Engineer: A phenylalanine on a strand, not far from a helix studded with positive charges, marks this site on a bacterial GIY-YIG nuclease family protein. The binder is an antibody Fv, numbered sequentially along each chain.

The target sequence is: MPYFVYEVVTHPDSGAKLLTYLETYPKYREAKLRVKEERDAHPDRDQQEFRLVFAKNQVEAEKLLSIPRDERVIGDI

The starting design is: VH: EVQLVESGGGLVQPGGSLRLSCAASGFTFSDYDMHWVRQATGKGLEWVSGISIYDYTTYPDSVKGRFTISRENAKNSLYLQMNSLRAGDTAVYYCAREALGYDIDKYGMDVWGQGTTVTVSS VL: DIQMTQSPSTLSASVGDRVTITCRASQSILDDLAWYQQKPGKAPKLLIYKATTLQSGVPSRFSGSGSGTEFTLTISSLQPDDFATYYCKQHFDLITFGQGTKVEIK

Co-folded model of the target and the binder:
């Protein structure tokens, strides 16, 4: 199952996410290294603009990247 | 309210089999990767298996081919089938939830059960 | 396999002391490191993830630093509640825990 790496840019006017596919990797560590490479190459940009996701396919990856990132409640607090 | 409860531990002979269960509650189980981690008495933690939200499984060499992790999202349950058990498998087995991260920056195991004890007696 | 080596294995300190525990990876793991606290008879508790980020509900006297191969957990002013064993764990390639560091309160 591939790890997808994307550029994710939030449109300042609409709040819409602009998703740009970068690469697919078979292993987590490869995708993580690619995200680090992209973040290092763009130090002036928000690090959250380069992301990886584990998904069945590209359609599912883009669905996951469109969901608000956070809002996990750490339940036993 | 978020809770993991392991069961199924016990005494088993070498070469035997045992199936552990972990019941999850208080969160959307299908959204989280899950793990089994064990600890022998007086020893450190050892990761034993992981399963993704898409049922992809991982194992260290020490248990690969003998242990099988699985999940039933409809029942909020995680399982570990352990076959060909050895004395070295004696430990407390913990069920653990991987912290949620949409962009797969793995954050660590944020919820753990109380553990269930497996004893493999020679 | 990525090995994680903690030092020291055991540490004795007084309440109020600054305590430092080191974890070394056999190869770079970027920032894919978490710290756990475990008290006798209890399950581990996540303290720090992504090497430096404090988990919710964890006292601010705990902090993490490092990246790549060398990582440090610091307790700025040791409290009686901090008597425990501490584990680092990598998740860059599969999952490996360090052997643990037992902190004893004098």
């Amino acid at each position: 199952m591939p790890y997808f790496v994307y550029e994710v840019v939030t449109h300042p006017d609409s709040g819409a996410k602009l998703l740009t596919y970068l690469e697919t990797y078979p292993k987590y560590r490869e995708a993580k290294l690619r995200v680090k490479e992209e973040r290092d190459a763009h130090p002036d940009r928000d690090q959250q603009e380069f992301r990886l996701v584990f998904a069945k396919n590209q359609v599912e990856a883009e669905k996951l990247l469109s969901i608000p990132r956070d809002e996990r409640v750490i339940g036993d607090i | 309210e978020v809770q993991l409860v392991e069961s199924g531990g016990g005494l088993v002979q070498p070469g035997g089999s045992l199936r552990l269960s972990c019941a999850a509650s208080g969160f959307t189980f299908s959204d989280y990767d899950m793990h089994w981690v064990r600890q022998a008495t007086g020893k450190g933690l050892e990761w034993v298996s992981g399963i993704s939200i898409y049922d992809y499984t991982t194992y260290p060499d020490s248990v690969k081919g003998r242990f099988t992790i699985s999940r039933e999202n409809a029942k909020n349950s995680l399982y570990l089938q352990m076959n060909s058990l050895r004395a070295g498998d004696t430990a407390v087995y913990y069920c653990a939830r991987e912290a949620l991260g949409y962009d797969i920056d793995k954050y660590g195991m944020d919820v753990w059960g109380q553990g269930t004890t497996v004893t493999v007696s020679s | 396999d990525i090995q994680m080596t903690q030092s020291p294995s055991t540490l004795s300190a007084s309440v109020g002391d600054r305590v430092t525990i080191t974890c070394r990876a056999s190869q770079s793991i970027l920032d894919d490191l978490a710290w756990y606290q475990q008290k006798p008879g209890k399950a581990p508790k996540l303290l720090i993830y992504k090497a430096t980020t404090l988990q919710s509900g964890v006292p601010s006297r705990f902090s993490g630093s490092g990246s790549g191969t060398e990582f440090t957990l610091t307790i700025s002013s040791l409290q009686p509640d901090d008597f425990a064993t501490y584990y680092c764990k990598q998740h860059f390639d599969l999952i490996t825990f360090g052997q643990g560091t037992k902190v004893e309160i004098k």

Analyst: All structures and outcomes here are computed predictions, with no experiment to confirm them.

Engineer: The first round is heavy-chain A99→D/K106→W with light-chain D93→H. The alanine has no steady contact, the lysine leans on target Y28, and the aspartate forms a salt bridge with target R29.

Analyst: It is a poorer predicted binder and cannot be placed reliably. Losing the charge opposite R29 may matter, but no mutation is isolated.

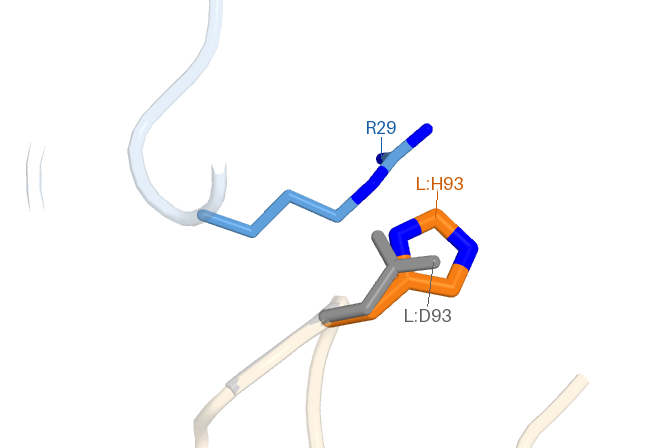
Light-chain D93→H is laid onto the earlier pose by target R29, with the old side chain gray, the new one orange and target residues blue. Each close-up shows one of several predicted models, with close polar atoms joined by dashes; some don't hold up in repeat predictions, and the text doesn't count them.

Engineer: What about light-chain L30→D/D31→N in CDR-L1? The leucine lies against target K32, L33 and K36, and the aspartate pairs with K32.

Analyst: That comes out behind in the prediction, with an uncertain pose. Moving the charge along the loop sacrifices both a nonpolar contact and an existing ion pair, and either could be responsible.

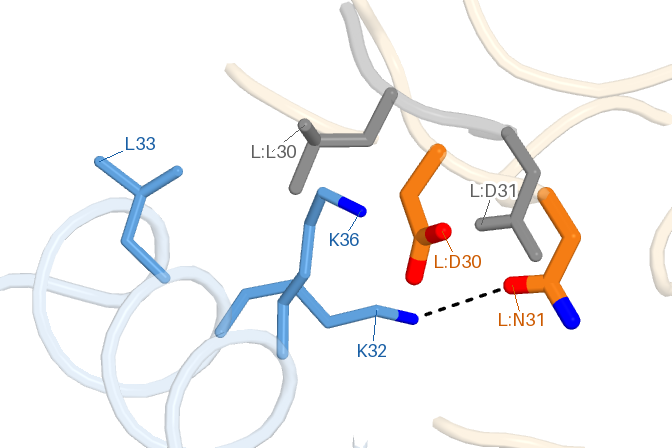
Light-chain L30→D/D31→N is shown with target K32, L33 and K36.

Engineer: Take heavy-chain Y56→R/Y102→Q with light-chain D93→P. In order, the old residues touch target M1 and F54, touch R69, and pair with R29.

Analyst: The set is computed to be unfavorable, and no dependable pose emerges. Two aromatic rings and a salt bridge go at once, so the cause stays open.

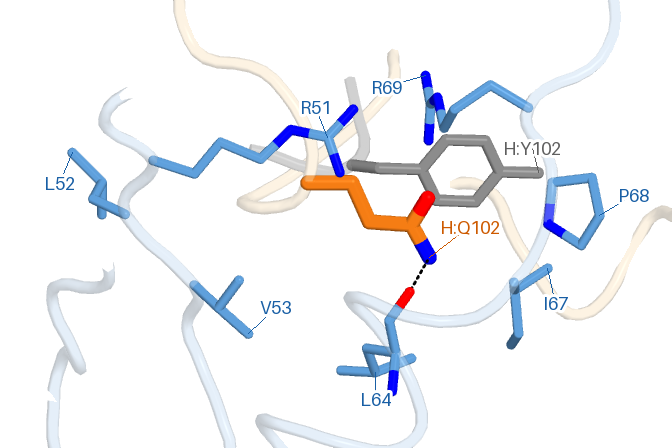
Heavy-chain Y102→Q is shown near target R51, L64 and R69.

Engineer: And heavy-chain Y56→F/D103→I? The CDR-H2 tyrosine rests on target M1 and F54, while the CDR-H3 aspartate bridges to target R51 and R69.

Analyst: It scores level with the running best, which stays. The pose shifts, the phenylalanine keeps both contacts, and the isoleucine only grazes the target around V53 and L64. Those two salt bridges appear dispensable.

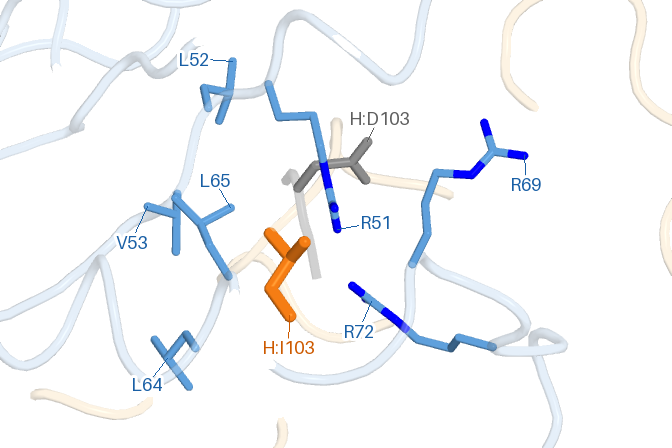
Heavy-chain D103→I is shown with target R51, V53, L64 and R69.

Engineer: Now heavy-chain Y56→F comes with light-chain D32→E/D93→T. Besides the tyrosine's contacts, this affects light-chain D32, which hydrogen-bonds to target Y28 and pairs with K32, and the bridge to target R29.

Analyst: This is predicted to impair binding, and the placement becomes unreliable. The phenylalanine was tolerated in the previous round, so I suspect the light-chain mutations. Glutamate keeps the charge but alters its reach, while threonine removes it.

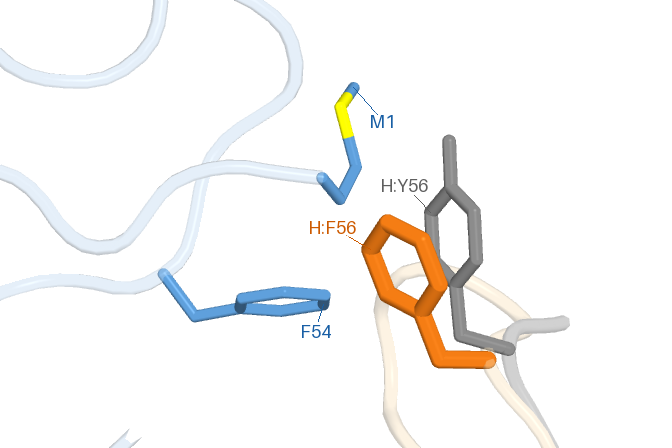
Heavy-chain Y56→F is laid onto the earlier pose beside target M1 and F54.

Engineer: What does heavy-chain Y56→K do alone, replacing the ring against target M1 and F54?

Analyst: It scores below the running best. The lysine still meets F54 but loses M1. A flexible, charged side chain probably covers this nonpolar patch less well than a ring.

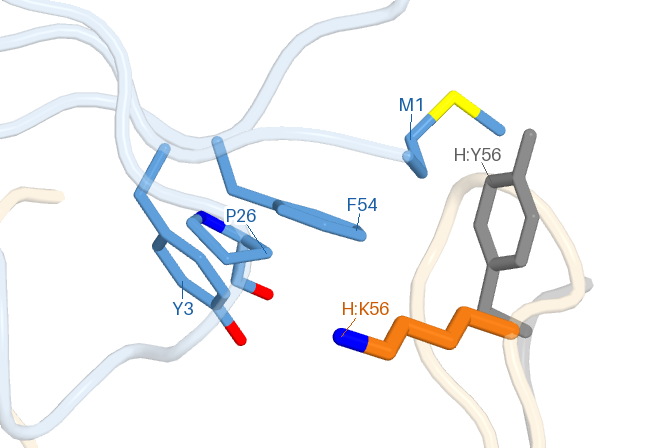
Heavy-chain Y56→K is shown with target M1, Y3 and F54.

Engineer: Consider heavy-chain A99→N/D103→T, changing the alanine without a steady partner and the aspartate paired with target R51 and R69.

Analyst: The prediction is essentially unchanged, so neither is kept. In a shifted pose, the asparagine brushes target V73 and the threonine lies against R51. Again the aspartate's charge seems unnecessary.

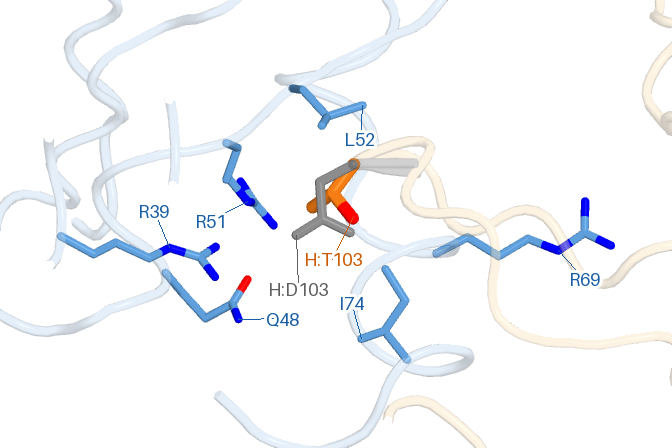
Heavy-chain D103→T is shown near target R51, L52 and R69.

Engineer: How does heavy-chain Y102→Q fare by itself? The tyrosine sits against target R69.

Analyst: It comes out about even and is not adopted. The glutamine meets target V73, and light-chain D32 nestles against target K32. The third round's loss therefore probably involves its other mutations.

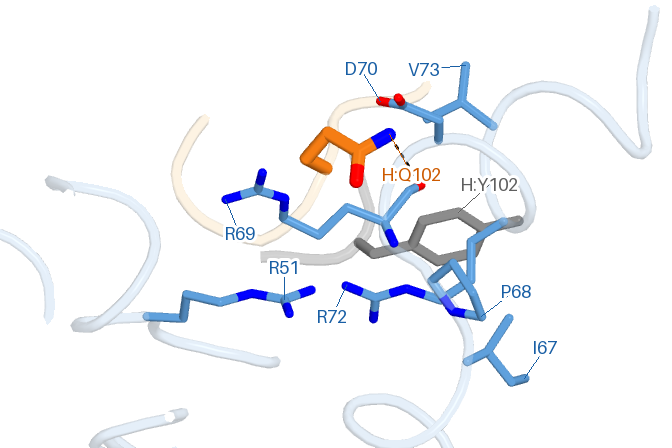
Heavy-chain Y102→Q is shown near target R69, R72 and V73.

Engineer: Next is heavy-chain D105→Y, at a CDR-H3 aspartate that forms a salt bridge with target K32.

Analyst: This is a better predicted binder and becomes the running best. The tyrosine hydrogen-bonds to target R39 and covers L52. As the pose shifts, heavy-chain D103 loses target R69 and heavy-chain I104 leaves L52. Two light-chain aspartates already serve K32, so a ring on nonpolar surface may be worth more than a third acid.

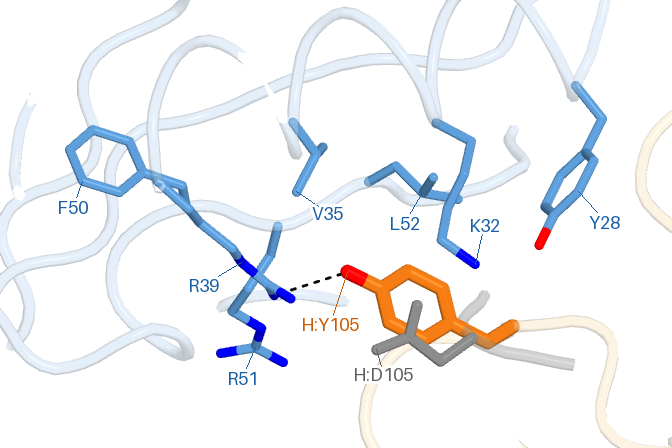
Heavy-chain D105→Y is shown with target K32, R39 and L52.

Engineer: On that design, what about light-chain Q27→L? The glutamine only skims target R29.

Analyst: Predicted binding holds steady, and the glutamine stays. Leucine also just skims R29, apparently adding little, although heavy-chain D103 regains its bridge to target R69.

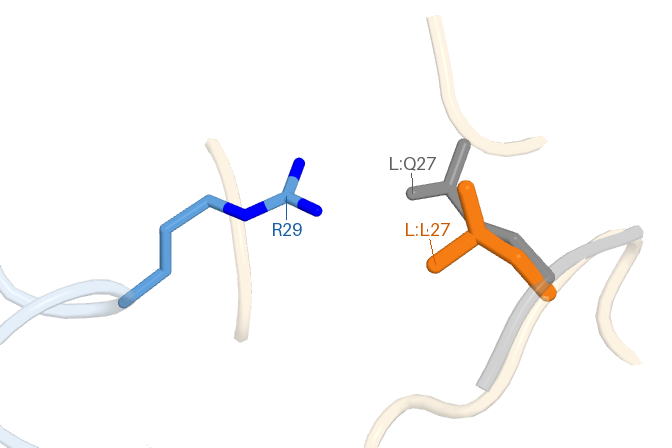
Light-chain Q27→L is shown beside target R29.

Engineer: Then heavy-chain D103→T/I104→R. The aspartate pairs with target R51, and the isoleucine contacts target V53 and R69.

Analyst: The pair comes out ahead in the prediction and is carried forward. In a new pose, the threonine touches V53, hydrogen-bonds to the backbone of target L52, and makes a backbone-to-backbone bond with F54. The arginine lies along target F54 and L64, bonds to the F54 backbone and pairs with E60. Heavy-chain Y105 also gains a hydrogen bond to target K32. The loop plausibly benefits from gripping the strand's edge, though neither mutation can take sole credit.

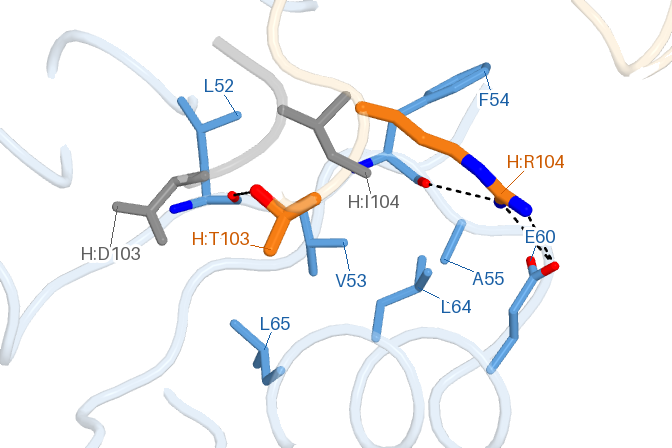
Heavy-chain D103→T/I104→R is shown with target L52, F54, E60 and L64.

Engineer: What of heavy-chain Y56→F with light-chain Q27→E/L30→I? The tyrosine now touches target P2 and F54, the glutamine skims R29, and the leucine meets K32 and K36.

Analyst: Together they are predicted to improve binding, and all three join the running best. The glutamate bridges to R29, the isoleucine keeps both lysines, and the phenylalanine retains only P2. Light-chain D32 settles against target K32, while heavy-chain R104 loses its backbone bond. The new ion pair is a plausible contributor, but it is not isolated.

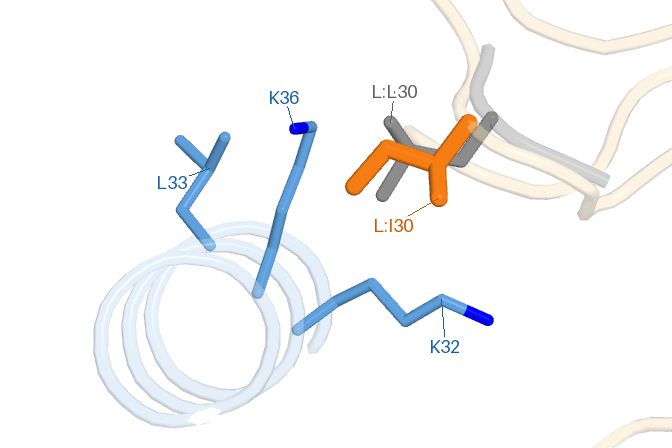
Light-chain L30→I is shown with target K32, L33 and K36.

Engineer: Suppose light-chain I30→E follows, where the isoleucine rests on target K32 and K36.

Analyst: It scores far below the running best, despite a new salt bridge to K32. Light-chain D32 loses its snug fit against that lysine, and heavy-chain Y102 loses a bond to the backbone of target L65. The position probably needs to cover the lysines' hydrocarbon stems, and another acid may crowd the neighboring aspartates.

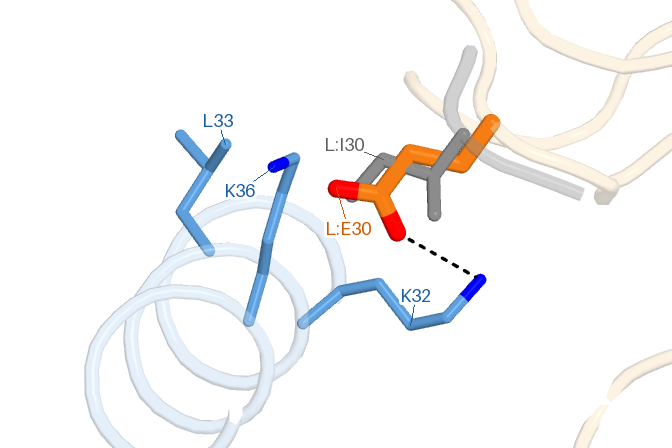
Light-chain I30→E is shown with target K32, L33 and K36.

Engineer: And light-chain D32→L? The aspartate lies against target Y28 and K32, hydrogen-bonding to one and pairing with the other.

Analyst: That is a much poorer predicted binder, with no trustworthy pose. Leucine is similar in shape but can make neither polar interaction, which suggests they anchor the light chain.

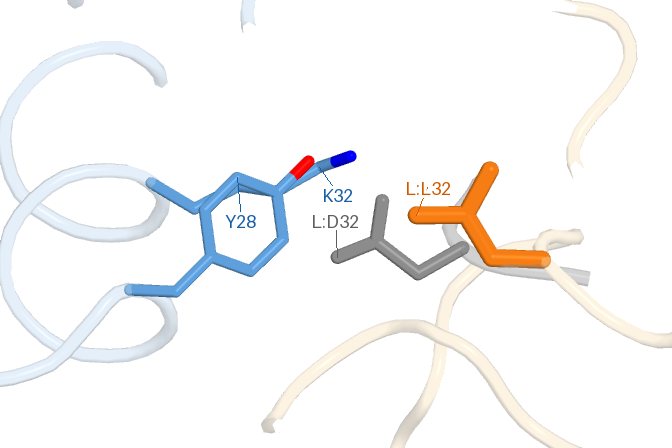
Light-chain D32→L is shown with target Y28 and K32.

Engineer: How about heavy-chain T103→S? The threonine touches target V53 and L65 and bonds to the backbones of L52 and F54.

Analyst: It is a tie in the prediction, so threonine remains. Serine keeps V53 and the F54 backbone bond but drops L52 and L65, and heavy-chain I53 slips off F54. The backbone pairing may matter more than the side chain.

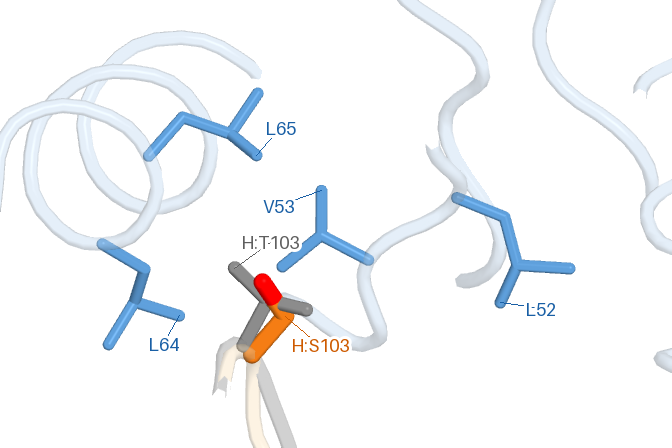
Heavy-chain T103→S is shown with target L52, V53 and L65.

Engineer: Take heavy-chain S52→M/I53→M with light-chain I30→Y. Both heavy-chain residues touch target F54, and the light-chain isoleucine covers target K32 and K36.

Analyst: The combination is computed to be strongly unfavorable. Both methionines meet F54, as does heavy-chain F56, and the tyrosine adds target L33. However, heavy-chain R104 loses target E60, and heavy-chain Y102 moves its backbone bond from target L65 to L64. Extra bulk may displace CDR-H3, though the responsible mutation is unclear.

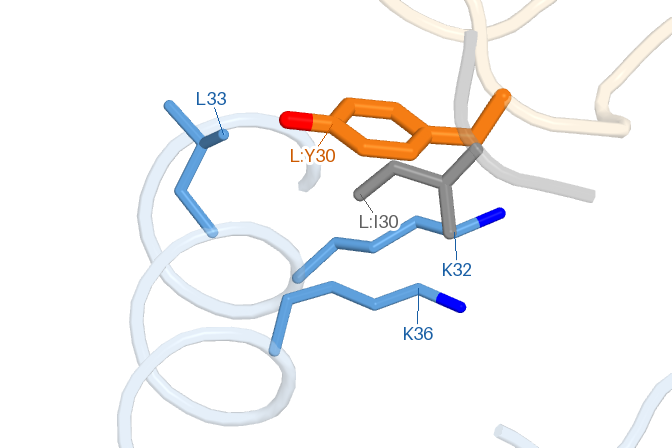
Light-chain I30→Y is shown with target K32, L33 and K36.

Engineer: What about heavy-chain Y102→F/R104→W with light-chain I30→Q? The tyrosine hydrogen-bonds to target K17, R51 and the L65 backbone. The arginine pairs with E60 beside F54 and L64, and the isoleucine covers K32 and K36.

Analyst: It comes out far behind in the prediction. The phenylalanine only grazes target L64, the tryptophan sits on V53 and R69, and the glutamine keeps both lysines. Heavy-chain T103 also loses target L52 and V53. Removing the hydroxyl and the positive charge likely undoes the loop's polar network, but the light-chain mutation may contribute.

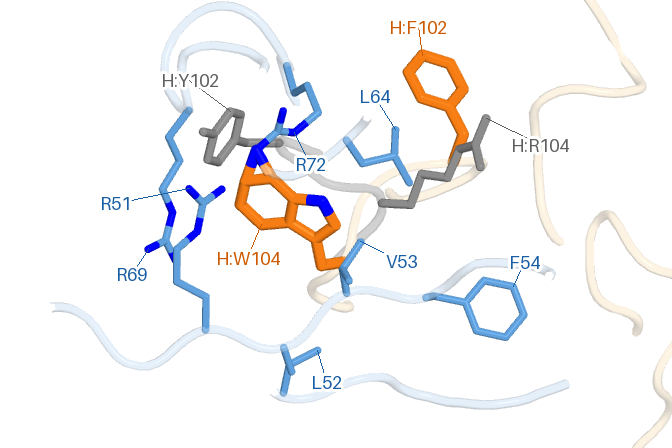
Heavy-chain Y102→F/R104→W is shown near target R51, V53, L64 and R69, with the old binder laid onto the new pose.

Engineer: Which design is best overall?

Analyst: The one with heavy-chain Y56→F/D103→T/I104→R/D105→Y and light-chain Q27→E/L30→I. It is a far better predicted binder than the start, with a confidently modelled interface.

Its sequence is: VH: EVQLVESGGGLVQPGGSLRLSCAASGFTFSDYDMHWVRQATGKGLEWVSGISIYDFTTYPDSVKGRFTISRENAKNSLYLQMNSLRAGDTAVYYCAREALGYTRYKYGMDVWGQGTTVTVSS VL: DIQMTQSPSTLSASVGDRVTITCRASESIIDDLAWYQQKPGKAPKLLIYKATTLQSGVPSRFSGSGSGTEFTLTISSLQPDDFATYYCKQHFDLITFGQGTKVEIK

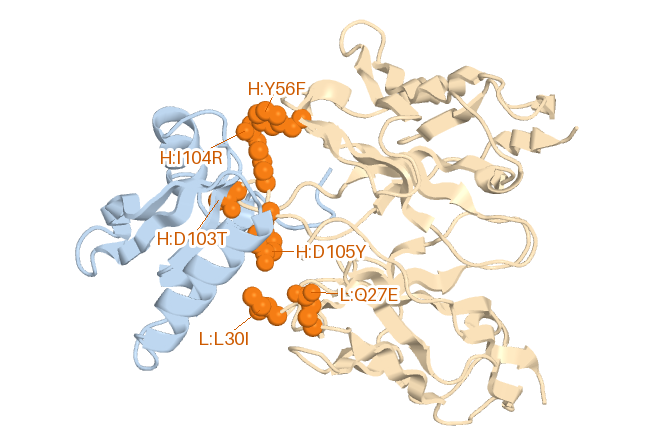
The final complex shows the target pale blue, the binder pale orange, and side chains that differ from the start as orange spheres.

Engineer: So what does this target want from a binder?

Analyst: Along the target's basic helix, the predictions favor precisely placed acids: light-chain D32 for Y28 and K32, light-chain D31 for K32, and light-chain E27 and D93 for R29. Among them belong nonpolar residues, with light-chain I30 on the lysine stems and light-chain F92 against target L33.

At the target's strand, they favor a small hydroxyl residue at heavy-chain 103 pairing with the backbone, heavy-chain R104 reaching target E60, and heavy-chain Y105 over target L52. Heavy-chain Y102 supplies hydrogen bonds in this pose, while CDR-H2 surrounds target F54 and offers a ring at heavy-chain 56.

They disfavor an acid at light-chain 30, leucine at light-chain 32 and lysine at heavy-chain 56. On the weaker evidence of combined mutations, they also argue against replacing light-chain D93, adding bulk around target F54, or stripping CDR-H3 of its polar groups.